Recognition of an NlpC/P60 domain by a helical minibinder

A site that mixes polar groups with aromatic rings poses a double problem: a binder must cover the rings while replacing the hydrogen bonds that the polar groups made with water. The target here, an NlpC/P60 domain-containing protein, presented such a surface to a 65-residue minibinder that engaged it with two helices.

Target sequence: MAINTETAIRWMTDRQGRVTYSMNQRTGPTSYDCSSSICYALMSAGASHVAWPVTTESAHAWLLANGYYLAFENQDWNMERGDVIIWGPKGRSVGAGGHIMMALDADNVIHCTYAVNGITVNNYNQLYGWQGGAMGGPYVYVYRLANSQPSVPSKTTTVQQSTPIVGQGNLELLAGQTMAGMYGSGDARKAKLGQRYAAVQAIINERLKAITYQEAHKRLANEVLAGNLGAGEERKKNLGTYYQAVQNIINRQ

Starting binder: SEEERRKRFEAIYKKMEGELKTLQETLEKMEKDPAVSDAKIQDQKMLIGEMEFQMKMVVFFKNNQ

All structures and outcomes below were predicted computationally and remain unverified by experiment. Each variant was made from, and compared with, the best design up to that point, called the reference.

1. L47A+E50D was predicted to be tolerated, ranking level with the start, which remained the reference. Binder Leu47 had rested against target Arg26 and Thr55, whereas alanine only grazed target Met23. Binder Asp50 lost glutamate's hydrogen bond to target Ser35, but still bonded to Thr56, reached the Gly98 backbone and avoided the like charge of Asp33. These changes may have offset one another.

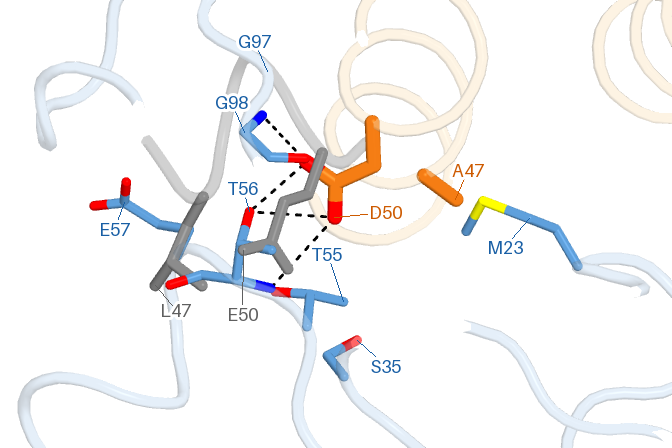
L47A+E50D near target Met23, Ser35, Thr55 and Thr56, with old side chains gray, new ones orange and target residues blue. Throughout, dashed lines are the polar contacts of just the one model drawn; the text goes by what most predictions agree on, which may be fewer bonds.

2. I12H+E52N underperformed in silico and was dropped. Binder Ile12 had touched target Tyr114, and binder Glu52 had hydrogen-bonded to the backbone of target Gly95. The variant could not be placed reliably, so its contacts offered no explanation.

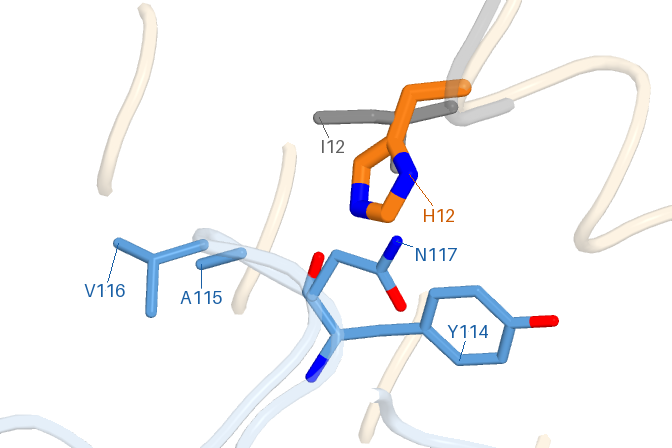
I12H, laid onto the reference pose, beside target Tyr114, Ala115 and Val116.

3. F61L left the ranking essentially unchanged and was not retained. Like phenylalanine, binder Leu61 lay against target Ala115 and Trp130, although it no longer reached Leu127. A smaller hydrophobic group apparently sufficed on this patch.

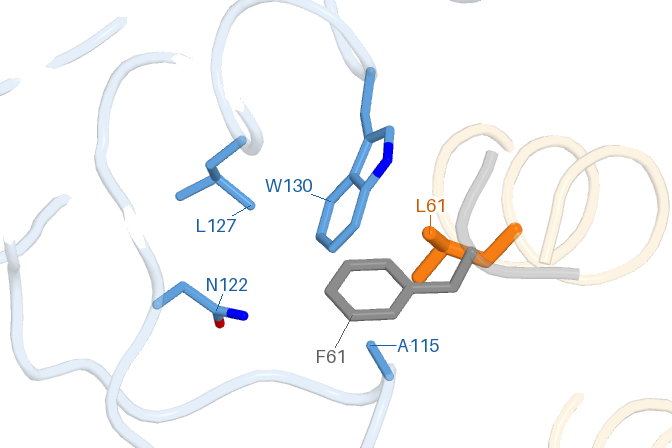
F61L beside target Ala115, Leu127 and Trp130.

4. K45I+G49N brought neither a predicted gain nor a loss, and the reference stood. Binder Lys45 had leaned on target Val94, while isoleucine merely brushed target Arg92. Binder Asn49, like the glycine before it, only skimmed the target loop around Gly95, suggesting that neither position contributed much.

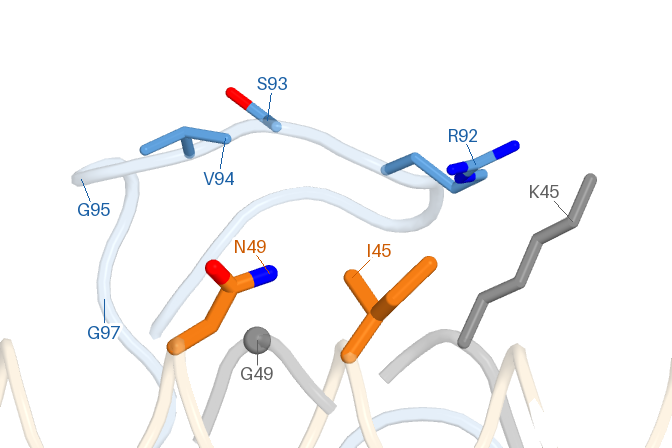
K45I+G49N along the target loop containing Arg92, Val94 and Gly95.

5. E19S ranked worse and was discarded. Binder Glu19 had hydrogen-bonded to the target's Ser22 and Tyr114 side chains and Met23 backbone. No dependable pose emerged for the variant, but a short, neutral serine probably could not replace the carboxylate among these donors.

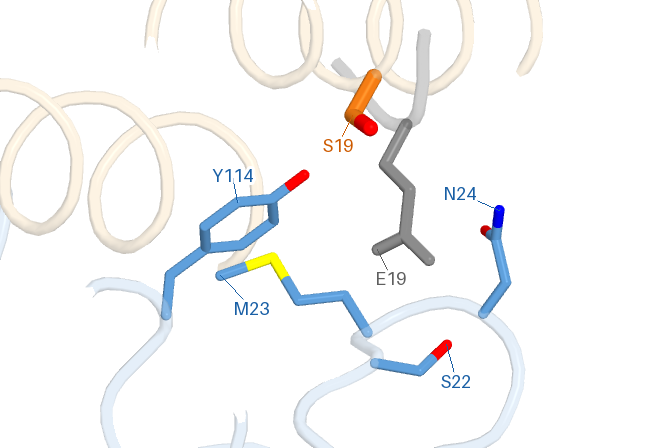
E19S with target Ser22, Met23, Asn24 and Tyr114.

6. E19D ranked alongside the reference without replacing it. Binder Asp19 kept the hydrogen bond to target Tyr114 while giving up those to Ser22, Met23 and Asn24. Set against the serine result, this suggested that a carboxylate able to reach the tyrosine mattered more than the complete network.

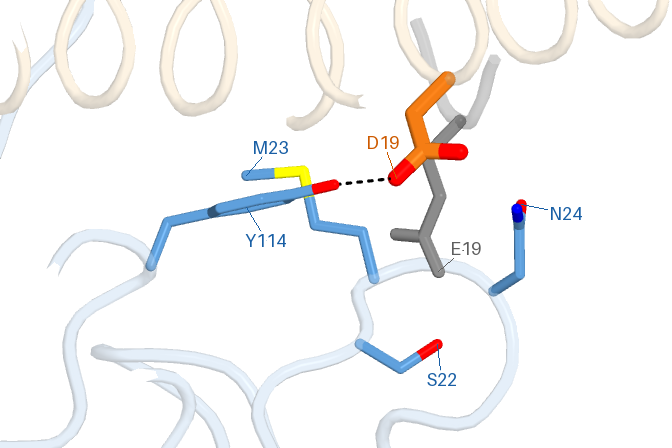
E19D with target Ser22, Met23, Asn24 and Tyr114.

7. M46S produced a large predicted gain and became the reference. Binder Met46 had lain against target Glu57, whereas serine hydrogen-bonded to the target's Thr55, Thr56 and Glu57 backbone. Nearby, binder Asp43 gained bonds to target Thr55 and Ser58. A hydroxyl probably suited this polar patch because it could satisfy groups that methionine could only cover.

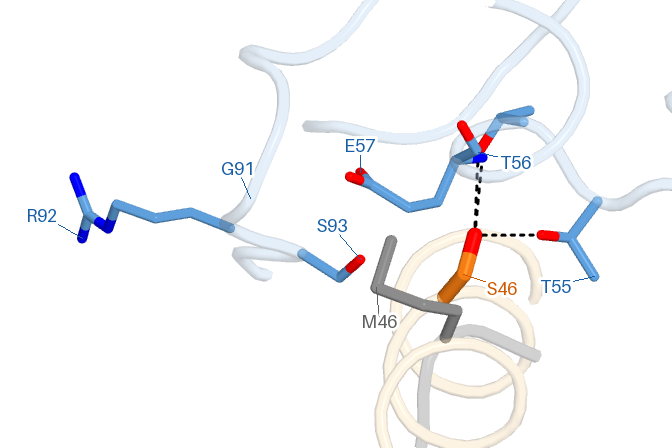
M46S beside target Thr55, Thr56 and Glu57.

8. M16A was predicted to be damaging, so methionine stayed. Both residues touched target Tyr114, and binder Ala16 added a backbone hydrogen bond to it, but binder Glu19 lost its hold on that tyrosine. The larger side chain may have helped to position the ring for the carboxylate.

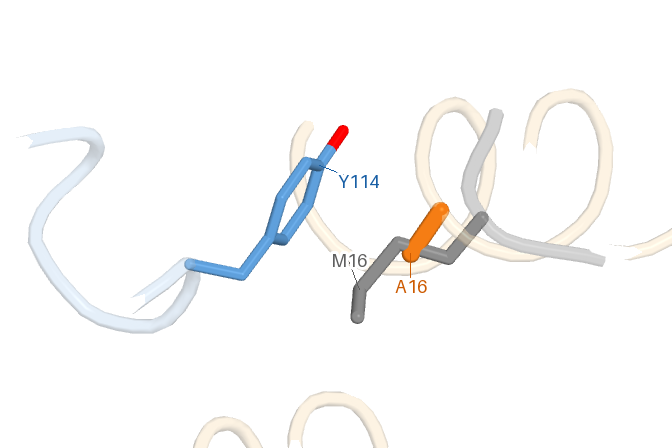
M16A against target Tyr114.

9. M51L+F60N outperformed the reference in silico, and both mutations were carried forward with M46S. Binder Leu51 kept methionine's contact with target Tyr114 but not with Met23. Binder Asn60 stayed against target Trp130, as phenylalanine had, and added hydrogen bonds to that residue's backbone and to target Gln131. The amide plausibly matched these polar groups better, although neither mutation was tested alone.

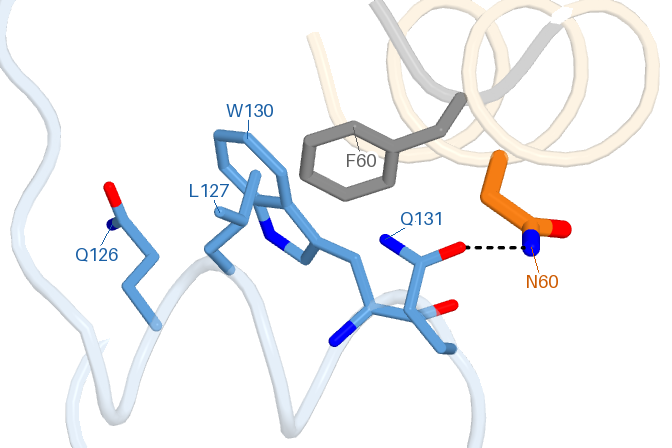
F60N beside target Leu127, Trp130 and Gln131.

10. S46E was predicted to be tolerated but offered no advantage, and serine remained. Binder Glu46 preserved the hydrogen bond to target Thr55 and also touched target Glu57. Since a long polar residue served as well as a short one, methionine's drawback was probably poor hydrogen bonding rather than size.

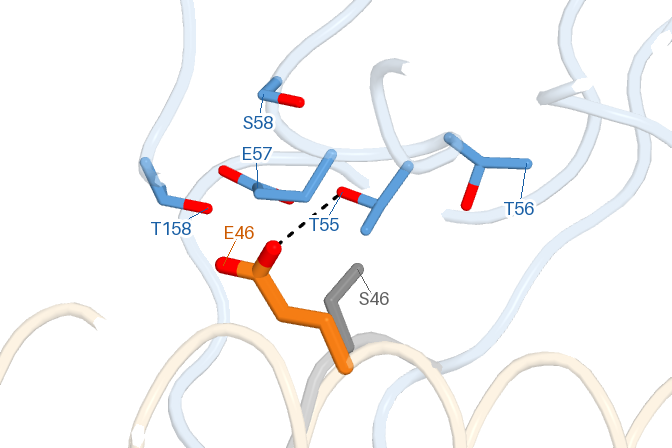
S46E near target Thr55, Thr56, Glu57 and Ser58.

11. I12V+L47Y ranked lower and was set aside. Binder Val12 settled against target Tyr114, which isoleucine only grazed in this reference. Binder Tyr47 kept leucine's contacts with target Met23, Arg26 and Thr55 and added a hydrogen bond to Trp52. These local gains did not explain the result, though elsewhere binder Lys15 lost contact with target Tyr114, and binder Glu19 with target Ser22.

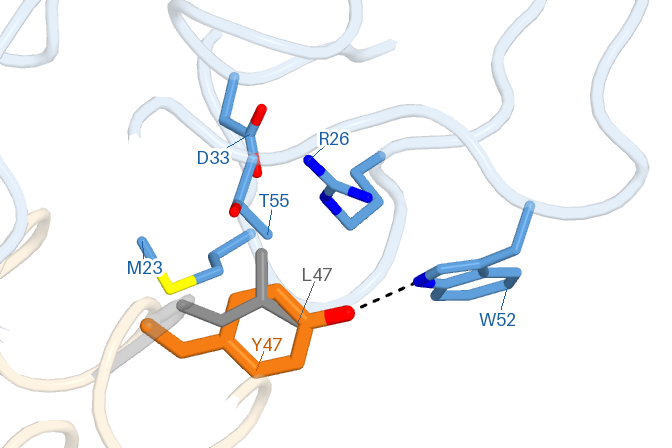
L47Y among target Met23, Arg26, Trp52 and Thr55.

12. E50S+Q54I caused a large predicted loss and was rejected. Binder Glu50 had hydrogen-bonded to target Ser35 and the Thr56 backbone, but serine scarcely reached the surface. Binder Ile54 still touched target Tyr21 and Tyr114, yet lacked glutamine's bonds to His99, Thr113 and the Tyr114 backbone. Leaving these polar groups without partners was probably costly, although the mutations' shares could not be separated.

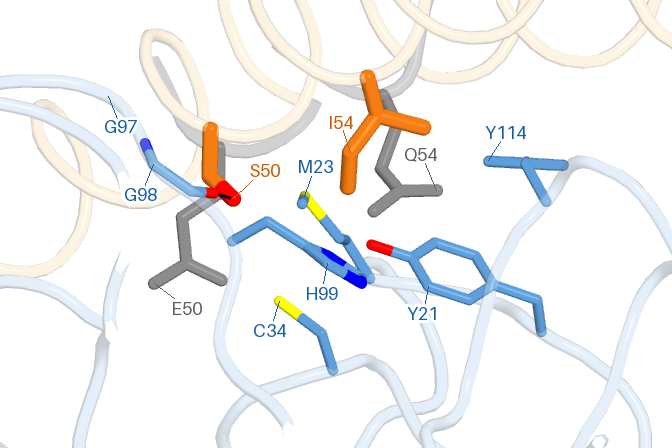
E50S+Q54I among target Tyr21, Met23, His99 and Tyr114.

13. L51I underperformed in silico, and leucine was kept. Binder Ile51 maintained the contact with target Tyr114 and also met target Met23, while binder Glu19 lost a hydrogen bond to target Asn24. Because the residues are isomers, shape was the likely cause: branching next to the backbone may have fitted this helical position less well.

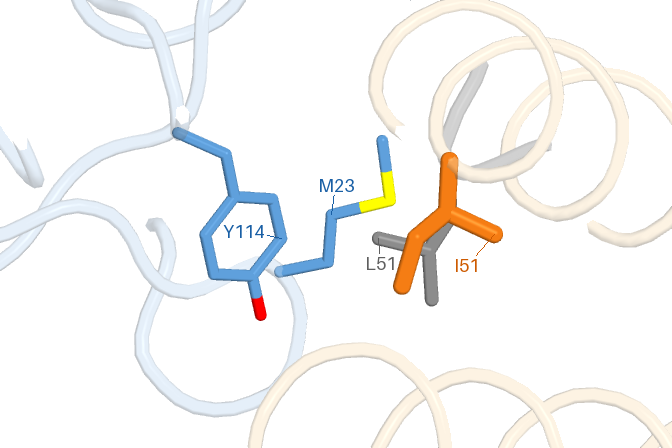
L51I with target Met23 and Tyr114.

14. Q54T+M57L ranked far worse, leaving the reference in place. Binder Thr54 still touched target Tyr114 but lost glutamine's hydrogen bonds and its contact with target Tyr21. Binder Leu57 retained methionine's contacts with target Trp87 and His99 and added Gln131. Threonine's short reach therefore seemed the likelier cause, though it was not isolated.

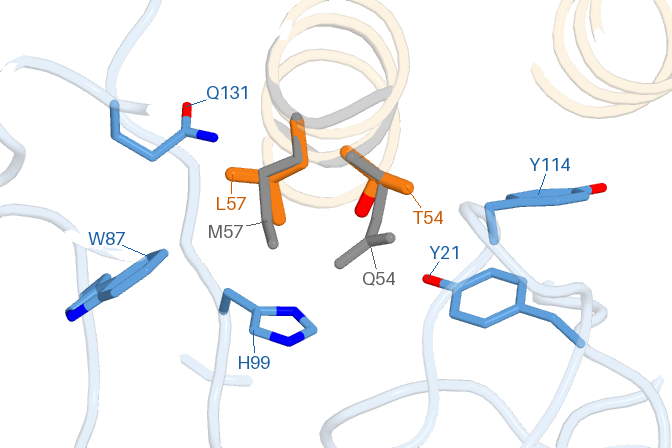
Q54T+M57L, with the old binder laid onto the new pose, near target Tyr21, Trp87, His99 and Tyr114.

15. M57T was predicted to be severely damaging and was not adopted. Binder Met57 had nestled against target Trp87 and His99, whereas threonine left these rings and hydrogen-bonded to target Gln131. Binder Phe53 and Val58 also lost contact with target Pro138 and Ala115, respectively. A new polar bond apparently could not replace a long, polarizable side chain lying across aromatic surfaces.

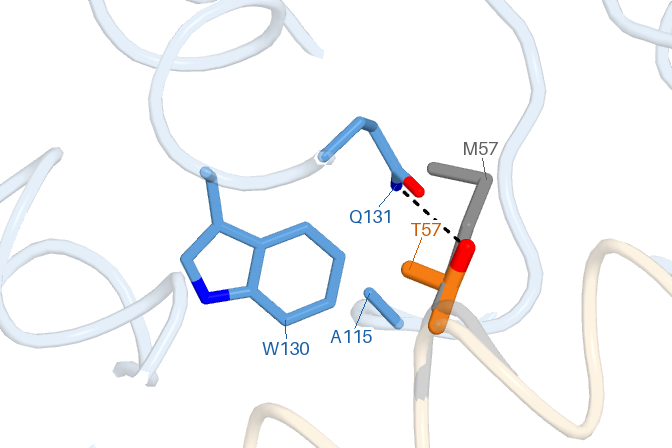
M57T, with the old binder laid onto the new pose, near target Ala115, Trp130 and Gln131.

The best design overall was variant 9, carrying M46S+M51L+F60N. It ranked far higher than the start, and its interface was predicted with confidence.

Final binder: SEEERRKRFEAIYKKMEGELKTLQETLEKMEKDPAVSDAKIQDQKSLIGELEFQMKMVVNFKNNQ

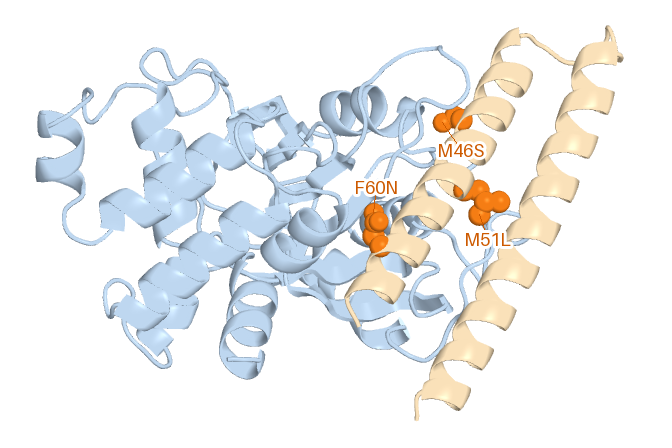
The final complex, with the target pale blue, the binder pale orange and the side chains changed by M46S+M51L+F60N as orange spheres.

The predictions favored a binder with polar side chains at the heart of the interface and hydrophobic ones around them. On the binder's second helix, Gln54 bonded to target His99, Thr113 and Tyr114, and an acidic residue at position 50 reached target Thr56. Binder Phe53 and Met57 covered target Trp87 and His99. The clearest gain came at binder position 46, where a hydrogen-bonding partner for target Thr55, either serine or glutamate, was preferred to methionine. Binder Leu51 and Asn60 were favored as a pair. On the binder's first helix, Met16 and a carboxylate at position 19 engaged target Tyr114.

Binder positions 45, 49 and 61 accepted the substitutions tried. The predictions argued against alanine at 16, serine at 19, isoleucine at 51 and especially threonine at 57, and strongly against both double mutations that removed Gln54. I12H+E52N and I12V+L47Y were also disfavored. An added hydrogen bond did not by itself ensure a predicted gain, particularly when packing or polar contacts were lost elsewhere.